Antibody Fv variants against tubulin-specific chaperone A

The target is tubulin-specific chaperone A from a flowering plant. The site is a helical surface that mixes basic and acidic side chains with exposed hydrophobic ones.

Target sequence: MATIRNLKIKSGTCKRIIKELHSYEKEVEREAAKTADMKEKGADPYDLKQQENVLAESRMMIPDCRKRLEASLADLKGTLELHERFTDLPSHVKKA

Starting Fv: VH: EVQLVESGGGLVQPGGSLRLSCAASGFTVNDYRMNWVRQAPGKGLEWVSWIGRGVKRTYYADSVKGRFTISRDNAKNSLSLQMNSLRDEDTAVYYCARLWDGSPPDEIDVWGQGTTVTVSS VL: DIQMTQSPSSVSASVGDRVTITCRASQGDDDDLAWYQQKPGKAPKFLIYAASLLASGVPSRFSGSGSGTDFTLTISSLQPEDFATYYCLQDEVKVLTFGGGTKVEIK

Predicted structure:
Amino acid sequence: MATIRNLKIKSGTCKRIIKELHSYEKEVEREAAKTADMKEKGADPYDLKQQENVLAESRMMIPDCRKRLEASLADLKGTLELHERFTDLPSHVKKA
Amino acid sequence: EVQLVESGGGLVQPGGSLRLSCAASGFTVNDYRMNWVRQAPGKGLEWVSWIGRGVKRTYYADSVKGRFTISRDNAKNSLSLQMNSLRDEDTAVYYCARLWDGSPPDEIDVWGQGTTVTVSS
Amino acid sequence: DIQMTQSPSSVSASVGDRVTITCRASQGDDDDLAWYQQKPGKAPKFLIYAASLLASGVPSRFSGSGSGTDFTLTISSLQPEDFATYYCLQDEVKVLTFGGGTKVEIK
């Protein structure tokens, strides 16, 4: 049975994953800018290839984070709906 | 039932190399963020490195970046830490640790018992 | 990079005393902080997650509070088995940062 404690945990999980997504988005921005600068300055082909691999790896984190966020949001929504069916929950809890 | 067992510690001279291993049982290593955390004699805990679940994403503390490499062997259900260019300050007990990053939030929930690395000139 | 300032570095207290330990993050504004207990010669033991939620099997005399950058661990009535060093931990996505530790000594 869902409790206010469980809602706090699942809401916190969603907030954590959003923090992760923002962090990876910023990382991709930095690595893309670095890669563009290396191309403009004619960096050594080996060094550029290594940087392109870094950028590609960073980009892969965003779809993973989005998938995890979707799952966490669905879990939170399911818990909230179950809790509402069996309790008179105040409306401020539903915002989670 | 869930267990982490470290091995591979020992005495090594500065500039040397050492490889630590961590055998996991009771869970699949690839499903978790796996960490190395160290503790120098009489000192606090210091995070060293982690490897992401499912992907080959790795992160390192600045103090070990470029010298240490974390890796995972899914067939052996194990974690490794390759340590190169060792320094006196790398002397510590090294813990393998599982990070619980689902619901509830990210915390290290399982620790091994540690393996001791001594870097001595 | 996040710096974690943990205080005091040590405290001496009697059985039954209330003990409060603090951690301050140099930046951040979420409740994603954990506390660990470590006894000499042992691996750390998980105590508190999400700043305030007790891990399974942790006695109710332990409590955590705080958010953003300031966090506390409180032992409401110190017991002999609570002699240990306590660490906070913050996961900042790419890196994990431990506090410097607080050694709790029984007077």

All structures and binding effects here are computed, and none has been measured. Numbering is sequential along each chain, with no antibody scheme. Binder residues are marked heavy or light, and unmarked residues are the target's. Each variant is made from and compared with the incumbent, the best design so far.

Engagement of the target by the light V93→W variant is predicted to wane. The valine, in CDR-L3, sits against K19, E20, S23 and Y24. Tryptophan may be too large for that spot, but the variant has no reliable pose in which to check.

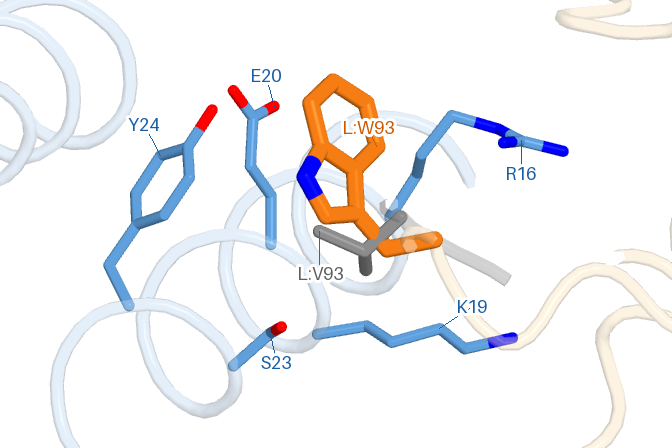
Light V93→W beside K19, E20, S23 and Y24, with the old side chain gray, the new one orange and target residues blue. The close-ups each come from a single predicted structure, whose polar contacts are dashed; only those that persist from model to model count as bonds in the text.

Heavy R57→G, heavy S103→R and light L54→Y: a worse predicted binder. Heavy R57, in CDR-H2, forms a salt bridge with E27, hydrogen-bonds to the E57 backbone and rests on M61. Heavy S103 only grazes the target, and light L54 bonds to R5 through its backbone. Losing the arginine is a plausible cause, though the new complex cannot be modelled with confidence.

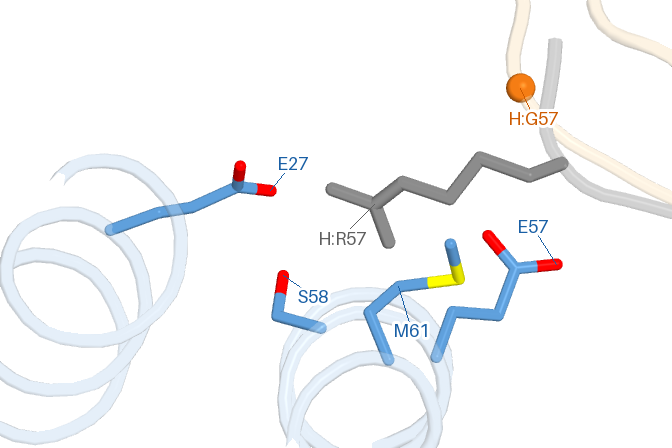
Heavy R57→G with E27, E57, S58 and M61.

When it comes to heavy Y59→H, heavy D101→W and light E92→L, predicted binding gets worse. Heavy Y59 hydrogen-bonds to E27, while heavy D101 and light E92 merely brush R68 and K19 respectively. The shorter histidine may not reach E27, but without a dependable pose the cause stays open.

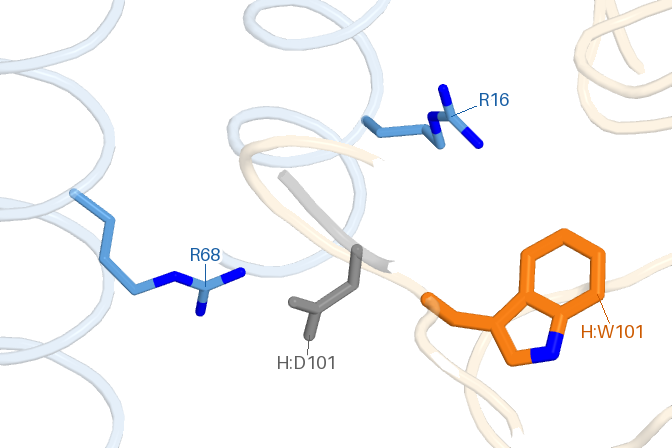
Heavy D101→W with R16 and R68.

Modelled engagement by the heavy G52→Q, heavy D106→T and light L53→W variant intensifies greatly. In CDR-H2, glutamine hydrogen-bonds to Y24 and lies against M61, where glycine made no lasting contact. In CDR-H3, threonine gives up a salt bridge to R16 but removes a negative charge near E20. In CDR-L2, tryptophan adds K8 to leucine's contacts with R5 and I9. Heavy R53 also gains a salt bridge to D64. Added packing and reduced repulsion may both contribute, and all three mutations carry forward.

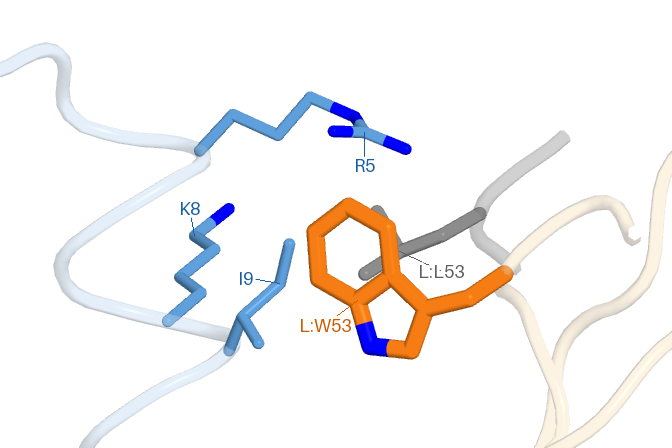
Light L53→W with R5, K8 and I9.

Light W53→D, light D91→W and light K94→D: a worse binder in the model. Light position 53 trades packing for salt bridges to R5 and K8. Light W91 lies on R16 and E20 but lacks aspartate's bridge to R16, and light D94 swaps repulsion from R30 for repulsion from E27. The new charge pairs apparently fail to cover these costs.

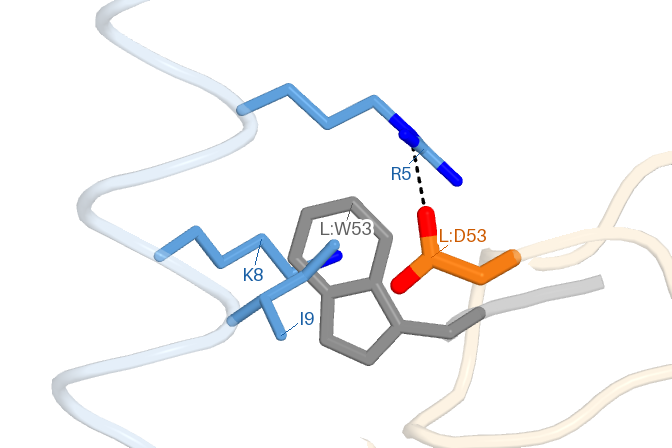
Light W53→D with R5, K8 and I9.

Now, with light D32→W, predicted binding gets better. This CDR-L1 aspartate forms salt bridges with R16 and K19, whereas tryptophan lies across T13 and R16. Nearby light D30 picks up a bridge to R16, although heavy E107 loses one. The ring probably helps by covering the helix while neighboring acids satisfy the arginine's charge. This variant becomes the incumbent.

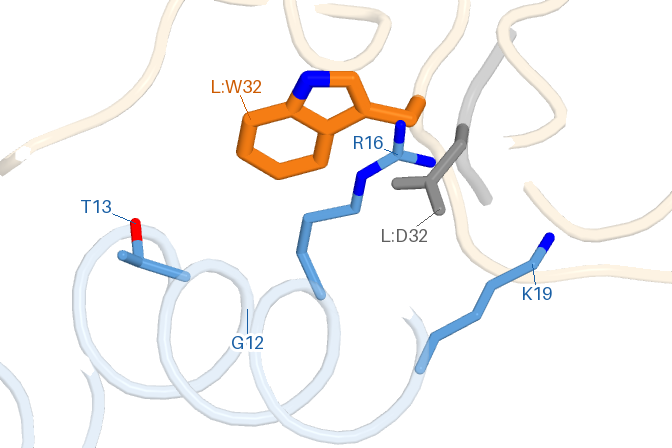
Light D32→W with G12, T13, R16 and K19.

Engagement by the heavy V55→L, heavy R57→K and light W53→L variant is predicted to strengthen. Heavy L55 covers M60, M61 and D64, where valine touched E57 and M60. Heavy K57 keeps the E27 bridge and S58 hydrogen bond, drops the E31 bridge and settles against E57 and M61. Light L53 retains I9 but loses R5. With heavy W50 also reaching M61, better burial of the methionines is a reasonable explanation, though no mutation is isolated. All three are kept.

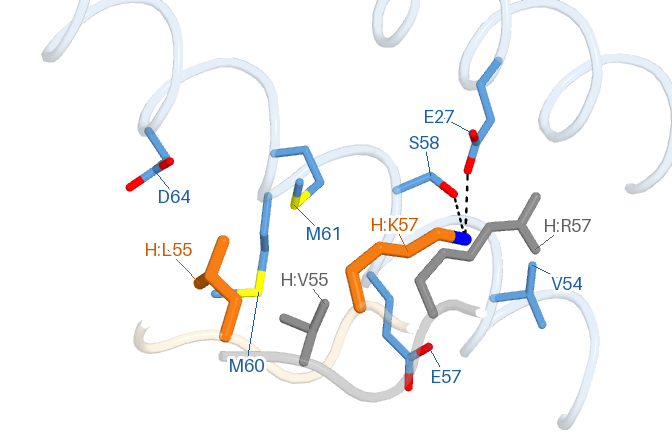
Heavy R57→K and heavy V55→L with E27, E57, S58, M60, M61 and D64.

Heavy P105→D, light W32→D and light K94→Y: a much worse predicted binder. Heavy P105 and light W32 both rest on T13, and neither aspartate preserves that packing, though light D32 pairs with R16. Light Y94 stays on S23 and Y24 but exchanges lysine's salt bridge to E27 for a hydrogen bond. Uncovering T13 and losing that charge pair could each matter.

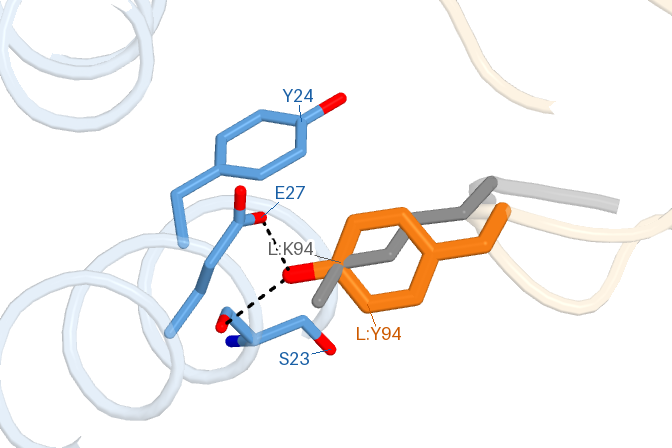
Light K94→Y with S23, Y24 and E27.

As for heavy K57→P, computed binding gets far worse. Proline touches only E57, giving up the E27 bridge, the S58 hydrogen bond and the M61 contact. Its neighbors suffer too: heavy W50 leaves M61, and heavy Q52 and heavy L55 leave D64. Proline lacks lysine's reach and charge, and its constrained backbone may also distort CDR-H2.

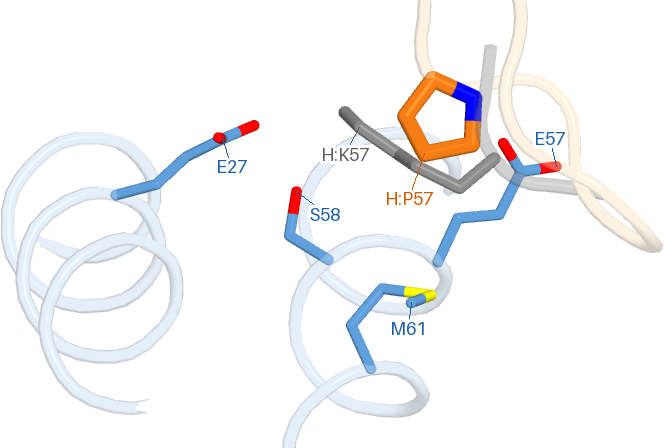
Heavy K57→P with E27, E57, S58 and M61.

Predicted engagement by the heavy P105→G, light W32→E and light E92→D variant weakens. Neither heavy G105 nor light E32 holds a steady contact, so the earlier packing at T13 and R16 disappears. In CDR-L3, light D92 loses glutamate's salt bridge to K19, presumably because the same charge on a shorter side chain falls short.

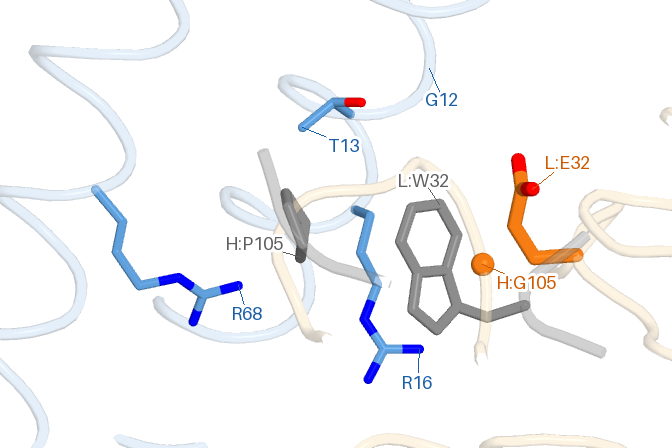
Light W32→E and heavy P105→G with G12, T13, R16 and R68.

Heavy D101→K: a worse binder by prediction. This CDR-H3 aspartate sits unfavorably near D64 but hydrogen-bonds to R68 through its backbone. Reversing the charge yields no bridge to D64, as lysine finds no stable partner, and heavy Q52 and heavy L55 lose their hold on D64. The aspartate may help position the loops well enough to outweigh its repulsion.

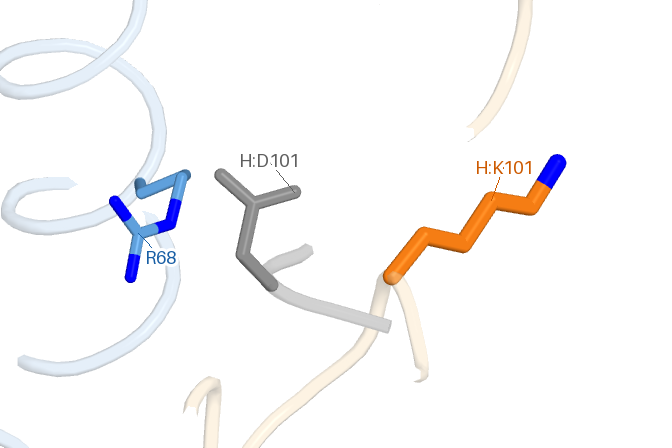
Heavy D101→K with R68.

When it comes to heavy P105→G, light W32→D and light E92→D, modelled binding gets far worse. Packing on T13 and the light E92 bridge to K19 go again, leaving these positions only glancing contacts with R16 and K19. The drop is larger than for the otherwise identical variant with light E32, a difference the contacts do not clearly explain.

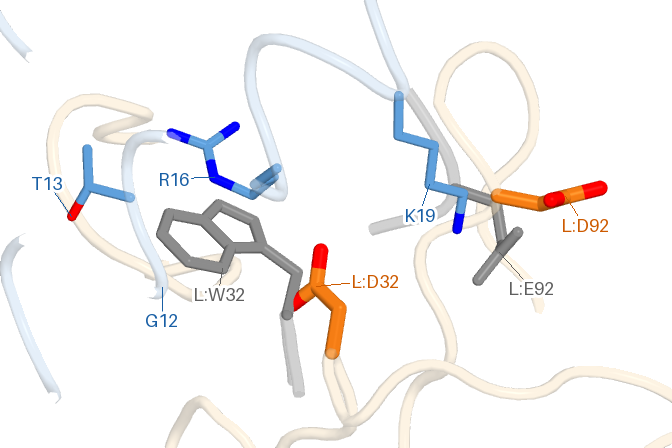
Light W32→D and light E92→D with G12, T13, R16 and K19.

Engagement by the heavy K57→R, heavy D109→G and light W32→D variant is expected to fall sharply. Arginine bridges both E27 and E31, but approaches the like-charged R30 and leaves M61. Light D32 pairs with R16 and K19 but abandons T13, while heavy position 109 has no steady contact either way. The pose shifts, and CDR-H2 loses further contacts with M61 and D64. Extra salt bridges seem a poor substitute for that fit.

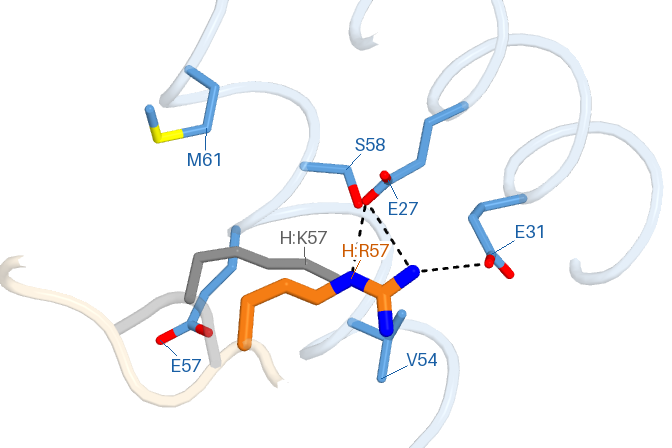
Heavy K57→R with E27, E31, V54, E57, S58 and M61.

Heavy R33→V, heavy K57→R and light K94→N: a far worse predicted binder. Valine in CDR-H1 loses the hydrogen bond to Y24, and heavy R57 again gains E31 while leaving M61. Light N94 makes only a hydrogen bond to E27, in place of lysine's salt bridge and its contacts with S23 and Y24. The damage may be shared between the Y24 and M61 patches.

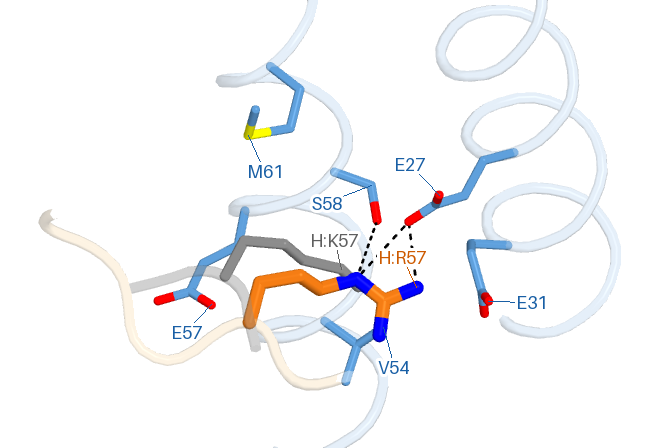
Heavy K57→R with E27, E31, E57, S58 and M61.

With heavy G102→H, light W32→D and light K94→Y, predicted binding gets much worse. Heavy G102 skims R68, and histidine finds no lasting contact. Light D32 holds R16 but not T13, and light Y94 keeps only Y24. The Fv shifts and again sheds contacts at M61 and D64, which suggests that local changes can unsettle other loops.

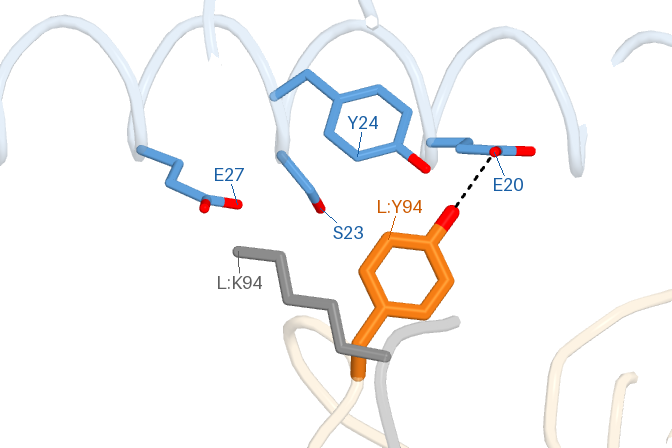
Light K94→Y with E20, S23, Y24 and E27.

The best design overall is the incumbent carrying heavy G52→Q, heavy V55→L, heavy R57→K, heavy D106→T and light D32→W, with light position 53 back at leucine. It is predicted to bind far better than the start, and its interface is modelled with confidence.

Final Fv: VH: EVQLVESGGGLVQPGGSLRLSCAASGFTVNDYRMNWVRQAPGKGLEWVSWIQRGLKKTYYADSVKGRFTISRDNAKNSLSLQMNSLRDEDTAVYYCARLWDGSPPTEIDVWGQGTTVTVSS VL: DIQMTQSPSSVSASVGDRVTITCRASQGDDDWLAWYQQKPGKAPKFLIYAASLLASGVPSRFSGSGSGTDFTLTISSLQPEDFATYYCLQDEVKVLTFGGGTKVEIK

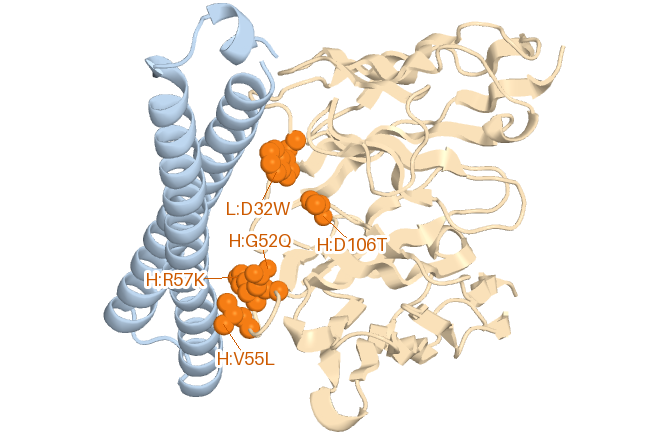
The final complex, with the target pale blue, the binder pale orange and side chains that differ from the start as orange spheres.

The predictions favor a binder that covers M60 and M61 with CDR-H2. Heavy W50 and heavy L55 supply hydrophobic surface, while heavy Q52 and heavy R53 give D64 polar partners. Heavy position 57 wants a long, positive side chain that reaches E27 while lying on M61, and lysine fills that role in the best design. Around Y24 and E27, the favored set is heavy R33 and heavy Y59 for hydrogen bonds, a compact light V93 and a positive light K94, though only the valine is tested alone.

At T13 and R16, the predictions favor tryptophan at light position 32, with heavy P105 also on T13 and acids at light positions 29, 30, 91 and 92 meeting R16 and K19. They argue against tryptophan at light 93, proline at heavy 57, lysine at heavy 101 and an acid at light 32. More broadly, they discourage giving up close packing to gain a salt bridge, even on a surface this charged.